User: The target is a Knr4/Smi1-like domain-containing protein from Bacteroidales.

Target sequence: MKQIIEKINKSWYSNPPCDQQIMLSVGKLFPLPDDYKEFMLWSNGGEGNIGSQYLSLWKIEDLMQLNKEYQIQKYLSEKSLVIGTDGGDNCIGFYFGEPTFIFLQPLGDLDLSENRFLSQSFTDMFINWLRIR

Starting minibinder: SAHVKFIARGRRPHFYAYLNNKIRKLKKRVKREGLSEEYLEREKAKLRKEVRKIIEKAFAKFRKMVPNATPEEYERIAKEYFDKLMKEIEQ

Backbone model:
Amino acid sequence: MKQIIEKINKSWYSNPPCDQQIMLSVGKLFPLPDDYKEFMLWSNGGEGNIGSQYLSLWKIEDLMQLNKEYQIQKYLSEKSLVIGTDGGDNCIGFYFGEPTFIFLQPLGDLDLSENRFLSQSFTDMFINWLRIR
Amino acid sequence: SAHVKFIARGRRPHFYAYLNNKIRKLKKRVKREGLSEEYLEREKAKLRKEVRKIIEKAFAKFRKMVPNATPEEYERIAKEYFDKLMKEIEQ
Repeated sequence: MKQIIEKINKSWYSNPPCDQQIMLSVGKLFPLPDDYKEFMLWSNGGEGNIGSQYLSLWKIEDLMQLNKEYQIQKYLSEKSLVIGTDGGDNCIGFYFGEPTFIFLQPLGDLDLSENRFLSQSFTDMFINWLRIR
Repeated sequence: SAHVKFIARGRRPHFYAYLNNKIRKLKKRVKREGLSEEYLEREKAKLRKEVRKIIEKAFAKFRKMVPNATPEEYERIAKEYFDKLMKEIEQ
């Protein structure tokens, strides 16, 4: 994750680090991956272009309210947690399965048939978009 | 700039909840009437395009209305404006 942060630092519209107590509270509900937590301790969400892809990450304190308002757990899964969007009509989130992965989902068509595998991890999502090998 | 981002973030769920409801109703009608997958996908695309246009128009108009409003004023005006638009869409 440190190398990712260094590569995007100039293009990422960042926020101050997330509040650790709020991170711990969300972590009691969802097993947040360590690489995501590391990112959020550097920037509490934010937005920017990562290669040719636009990413908007929500602040940690907004996750539960936005997931409720977008009806994510209601219509997708109690094991899903949306963490942001592609800047358009799709959300990006974790599915906490065996294994955990990152998905892309249309926000206006909350049906598992529309769910797409995006990446095996938060770090790999950035590696793939930045084309780092 | 922060006020515009806050309003946009806070009001997008309403539009997508509306879209999700429309698509769920469409899926029920498609199943009930034995309509094709091609028909379903075409109608979903129309609904997505319609909602995207509404979102774009609402934010363009809202940015012009409240360039210097306080956070509380943004919330009140945004709620009134978007509630009116959603009511008109649902008819």

All structures and outcomes here are predicted by models, and none has been checked by experiment.

What does the binder swap N20Q do?

Expert: It ranks far lower than the start. N20, in the binder's first helix, lies against target G108 and L110, hydrogen-bonding to the L110 backbone and pairing its own backbone with that of G108. Glutamine keeps the amide but adds a carbon, and the variant cannot be placed reliably on the target, which suggests a tight fit against this loop.

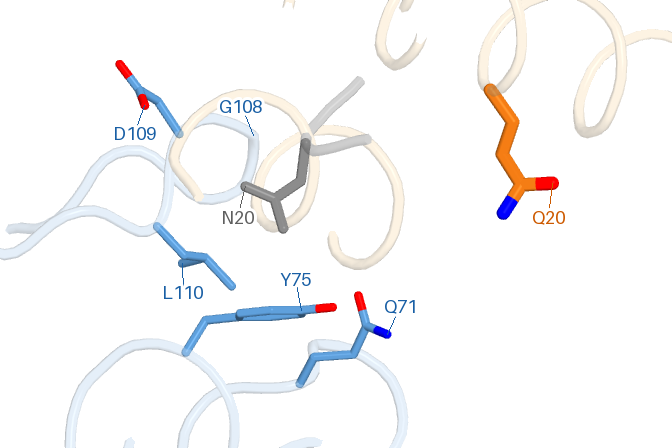
N20Q is overlaid on the earlier pose near target G108 and L110, with the old side chain gray, the new one orange and target residues blue. Throughout, dashed lines are the polar contacts of just the one model drawn; a bond that most other predictions lack is treated as absent in the text.

User: What about R9M?

Expert: The ranking is about the same. Neither arginine nor methionine keeps a consistent contact with the target from this first-helix position, so the start remains the working design.

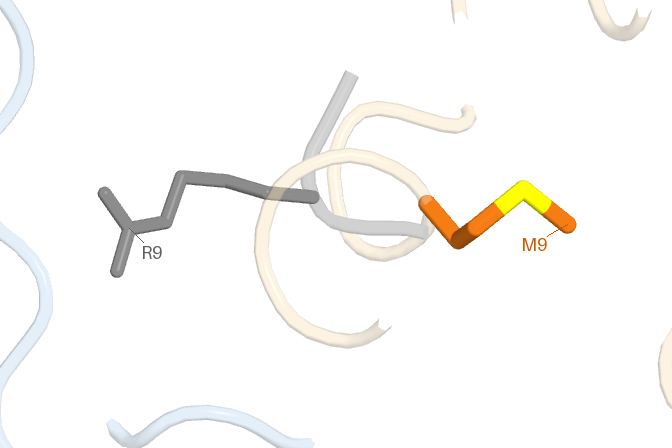
R9M is shown with the old binder overlaid on the new pose.

User: How does N20W fare?

Expert: This variant ranks far lower. Where asparagine sat against target G108 and L110, tryptophan leaves no dependable binding arrangement. Its large ring is probably a poor match for such a close approach to the target backbone.

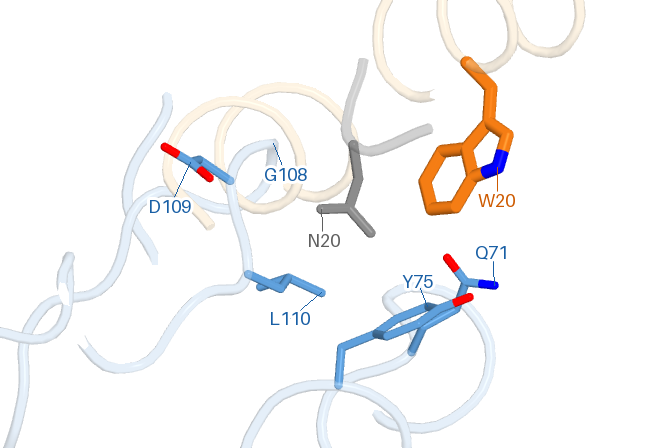
N20W is overlaid on the earlier pose beside target Y75, G108 and L110.

User: And Y16R?

Expert: It also ranks far lower. Binder Y16, in the first helix, rests against target Y70, D89 and L107 and hydrogen-bonds to D89. Arginine could in principle pair with that aspartate, but no trustworthy pose emerges, so the aromatic ring's packing seems important.

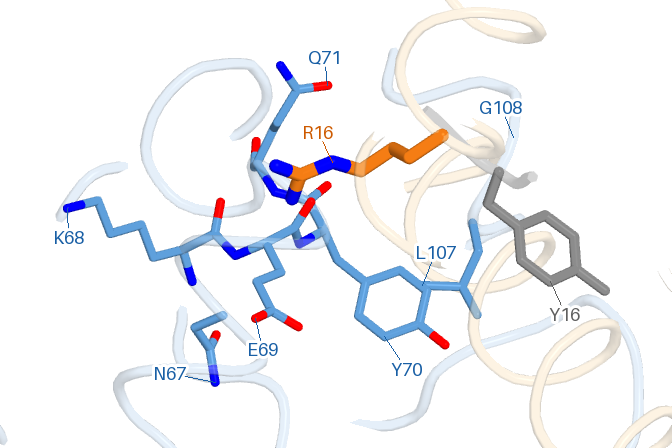
Y16R is overlaid on the earlier pose near target Y70 and L107.

User: What happens with A17N?

Expert: A17N ranks higher and becomes the working design. The first-helix alanine only grazes target Q71, whereas asparagine packs against it and hydrogen-bonds to both Q71 and the target's E69 backbone. The longer reach probably explains the gain, although binder R12 loses its hydrogen bond to the backbone of target G88.

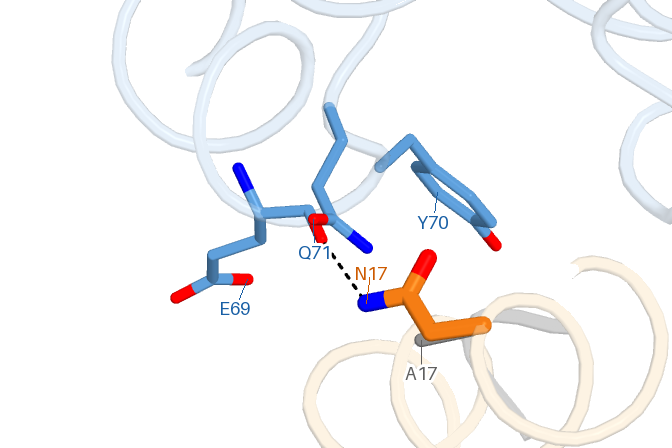
A17N is shown with target E69, Y70 and Q71.

User: What does I23H do?

Expert: It ranks far lower than the working design. Binder I23 leans on target D109 from the first helix. Histidine keeps that contact and even adds a hydrogen bond to the target's G108 backbone, so the contacts do not explain the drop.

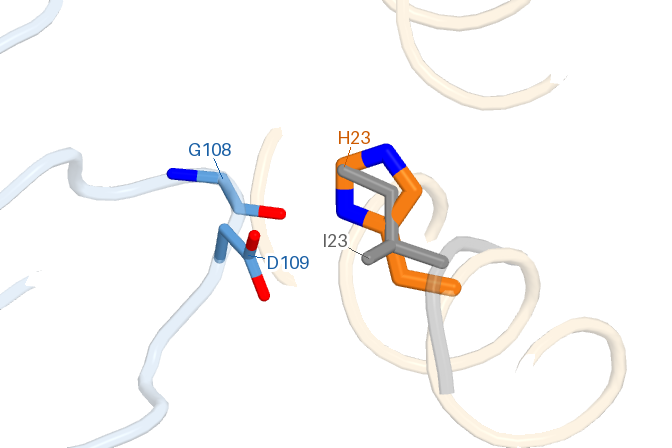
I23H is shown beside target G108 and D109.

User: And its neighbor, with R24Y?

Expert: That one ranks lower. Arginine lies against target Y75, while tyrosine finds no lasting partner, and binder Y16 loses a contact with target G108. The long, flexible arginine may reach the target's ring more easily.

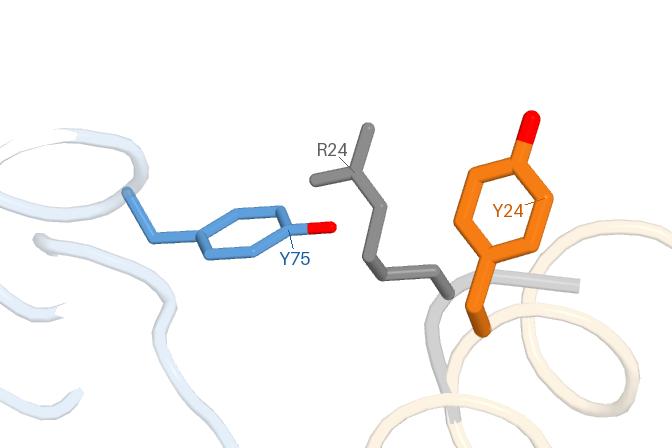
R24Y is shown with target Y75.

User: How does N17L+N20Q do?

Expert: The pair ranks far lower. Both asparagines hydrogen-bond to the target, N17 at its E69 and Q71, N20 at its G108 and L110, and without them the binder's placement is uncertain. N20Q was already very damaging alone, so leucine's share cannot be judged.

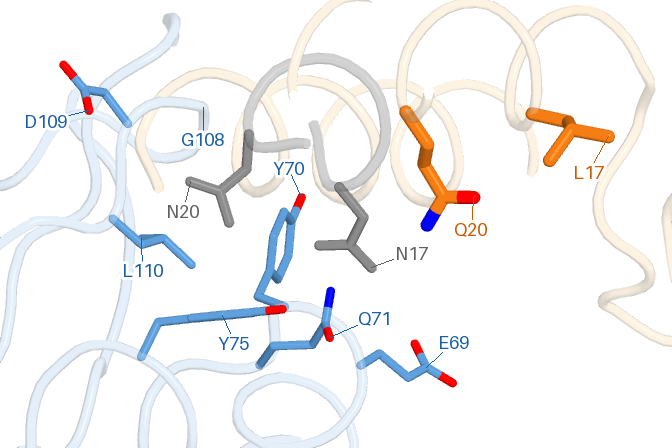
N17L+N20Q is overlaid on the earlier pose near target E69, Q71, G108 and L110.

User: What about F6K?

Expert: It ranks higher, and F6K joins A17N in the working design. Neither residue steadily touches the target from this spot early in the first helix. However, binder R9 now meets target L66, and binder R12 regains its bond to the target's G88 backbone. The benefit may be indirect, perhaps because lysine suits an acidic target surface better than phenylalanine does.

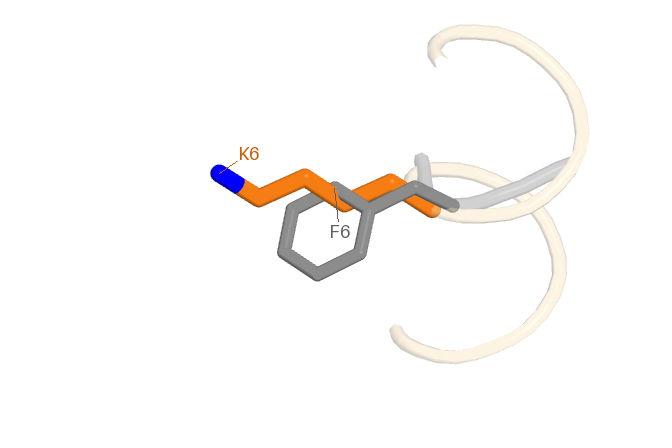
F6K is shown in close-up on the binder.

User: And L19T?

Expert: Threonine ranks lower. Both side chains touch target G108 from the first helix, so no lost contact accounts for it. Leucine's larger nonpolar surface may cover the glycine better.

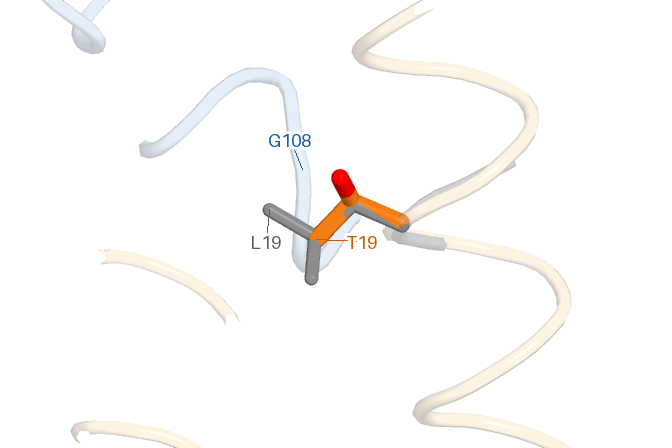
L19T is shown beside target G108.

User: What comes of R12W?

Expert: The variant ranks far lower. Arginine's hydrogen bond to the backbone of target G88 disappears, and tryptophan merely brushes target Y70. The binder shifts, its K5 losing a salt bridge to target E47 and its R9 leaving target L66. Binder R12 probably helps hold this end of the first helix in place.

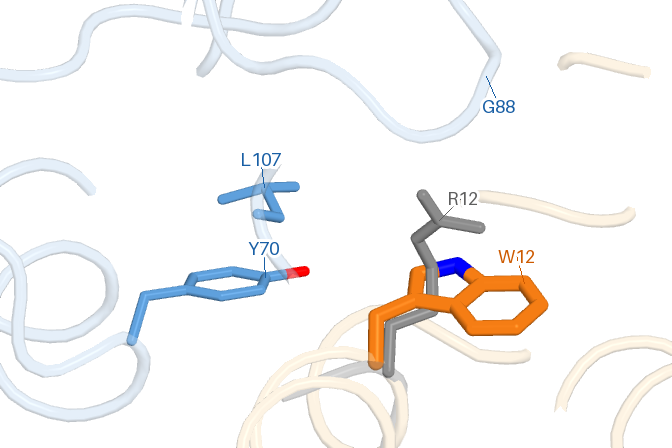
R12W is shown with target Y70, G88 and L107.

User: How about N17K?

Expert: It ranks about level, so N17 stays. Lysine trades asparagine's hydrogen bonds for packing against the same target residues, E69 and Q71. Binder N20 gains bonds to the backbone of target L107 and D109, while binder Y16 loses touch with target G108. Reaching this patch seems to matter more than the particular bonds.

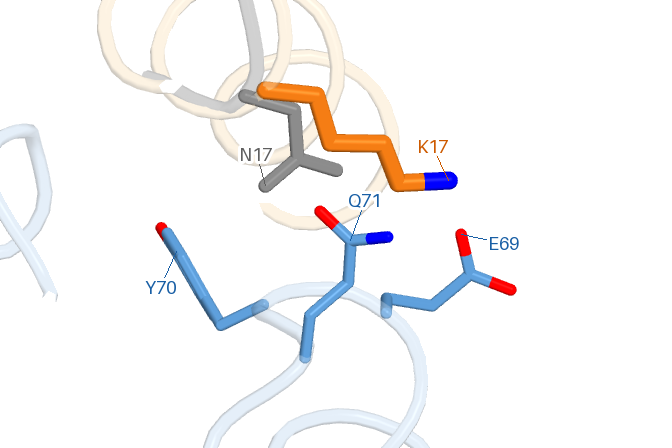
N17K is shown with target E69, Y70 and Q71.

User: What does I23A+R52H do?

Expert: Together they rank lower. Alanine scarcely reaches target G108 and D109, where isoleucine packed against D109. In the binder's second helix, histidine replaces the salt bridge to target D89 with a hydrogen bond. Binder R9 also leaves target D62 and L66 for E47, which loses its pairing with binder K5. Either swap could be responsible.

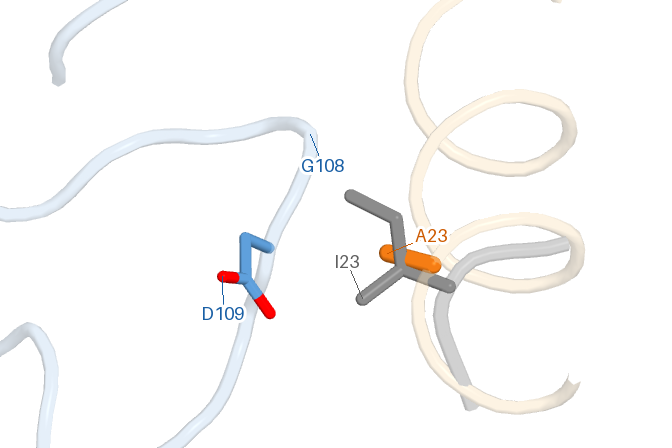
I23A is shown beside target G108 and D109.

User: And N20S?

Expert: Serine ranks far lower. It makes only a glancing contact with target G108, and asparagine's hydrogen bonds are gone. The binder moves, its R12 losing target G88 and its Y16 no longer packing against target D89 and G108. With both smaller and larger replacements faring badly, the site appears to need asparagine's particular size and shape.

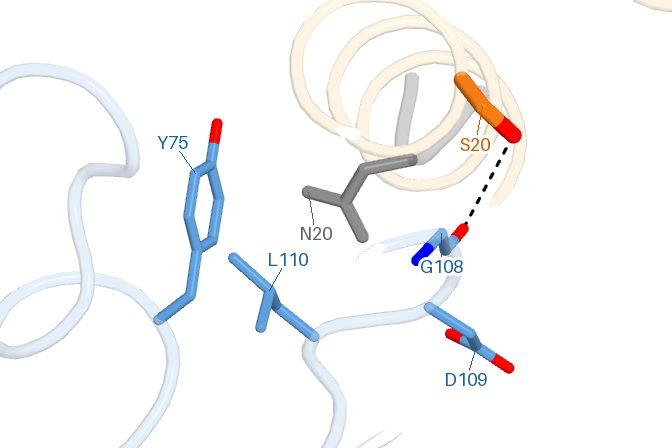
N20S is shown with target Y75, G108, D109 and L110.

User: What about Y74A?

Expert: Y74A ranks higher and is carried into the working design. This position is in the binder's third helix, with no stable target contact before or after. The only interface change is that binder N17 loses its hydrogen bond to target Q71, which leaves the gain unexplained.

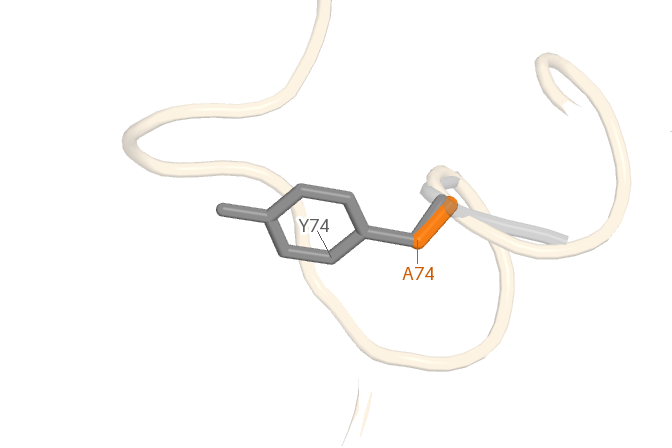
Y74A is shown in close-up on the binder.

User: How does P13L+N20V fare?

Expert: It ranks far lower. Leucine, like the first-helix proline, sits against target E69 and Y70. Valine keeps the backbone pairing with target G108 and touches target Y75, G108 and L110, but lacks the hydrogen bond to L110. Among other rearrangements, binder Y16 replaces R12 in bonding to the target's G88 backbone. Earlier variants make N20V the likelier cause, though neither swap is isolated here.

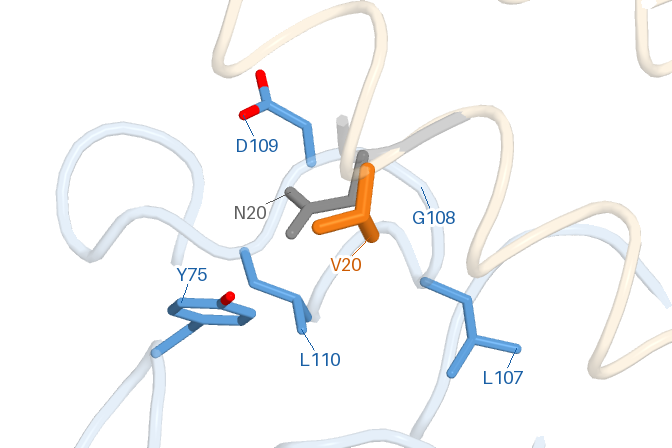
N20V is shown with target Y75, G108 and L110.

User: And A8L+R9Q?

Expert: This pair ranks higher and enters the working design. Binder position 8 has no persistent target contact either way. Glutamine at position 9 stays against target L66 and turns arginine's salt bridge with target D62 into a hydrogen bond, while binder K6 gains a salt bridge to D62. Binder N17 exchanges packing for a hydrogen bond at target Q71, and binder Y16 loses target G108. The shared hold on D62 may help, but neither swap can be credited alone.

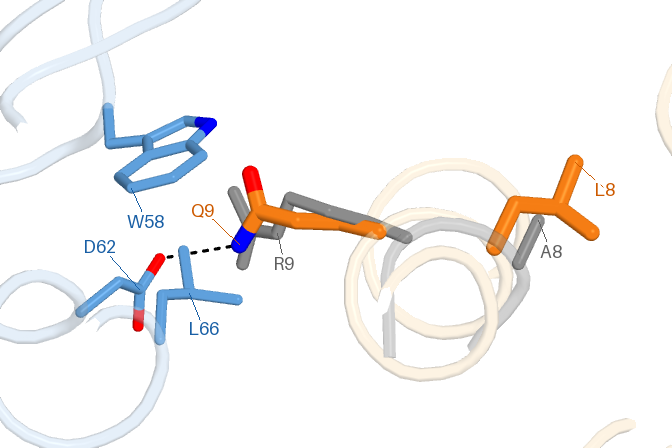
A8L+R9Q is shown with target W58, D62 and L66.

User: Which design ranks highest overall?

Expert: The one carrying F6K+A8L+R9Q+A17N+Y74A. It ranks far higher than the start, and its interface is predicted with confidence.

Its sequence is: SAHVKKILQGRRPHFYNYLNNKIRKLKKRVKREGLSEEYLEREKAKLRKEVRKIIEKAFAKFRKMVPNATPEEAERIAKEYFDKLMKEIEQ

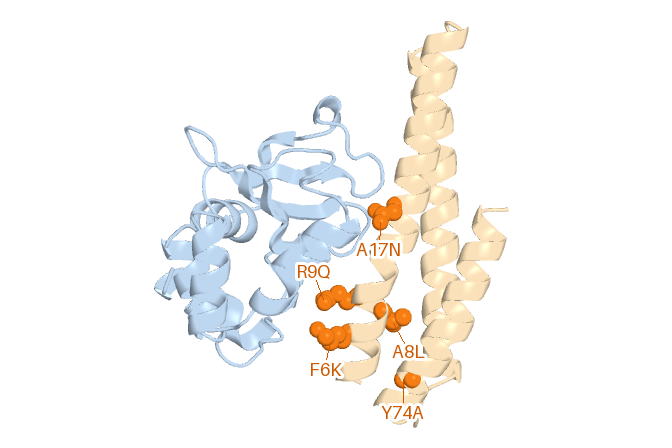
The final complex shows the target in pale blue and the binder in pale orange, with side chains changed from the start as orange spheres.

User: What does this target want from a binder?

Expert: The predictions favor a first helix that fits closely against the target's loops. Its key positions are N20, a short amide against target G108 and L110; Y16, a hydroxyl-bearing ring against target Y70, D89 and L107; and R12, a long hydrogen-bond donor reaching the target's G88 backbone. Around them, the preference is for nonpolar L19 and I23 over target G108 and D109, arginine at 24 against target Y75, and asparagine or lysine at 17 to reach target E69 and Q71.

The best model also meets the target's acidic residues with basic or polar partners. Binder K5 pairs with target E47, binder K6 and Q9 with target D62, binder K27 with target D109 and D111, binder K44 with target D109 and E114, and binder R52 with target D89, though most of these are never varied alone.

The predictions argue most strongly against replacing binder N20, and against tryptophan at 12, arginine at 16 or histidine at 23. Threonine at 19 and tyrosine at 24 cost less, but are also best avoided.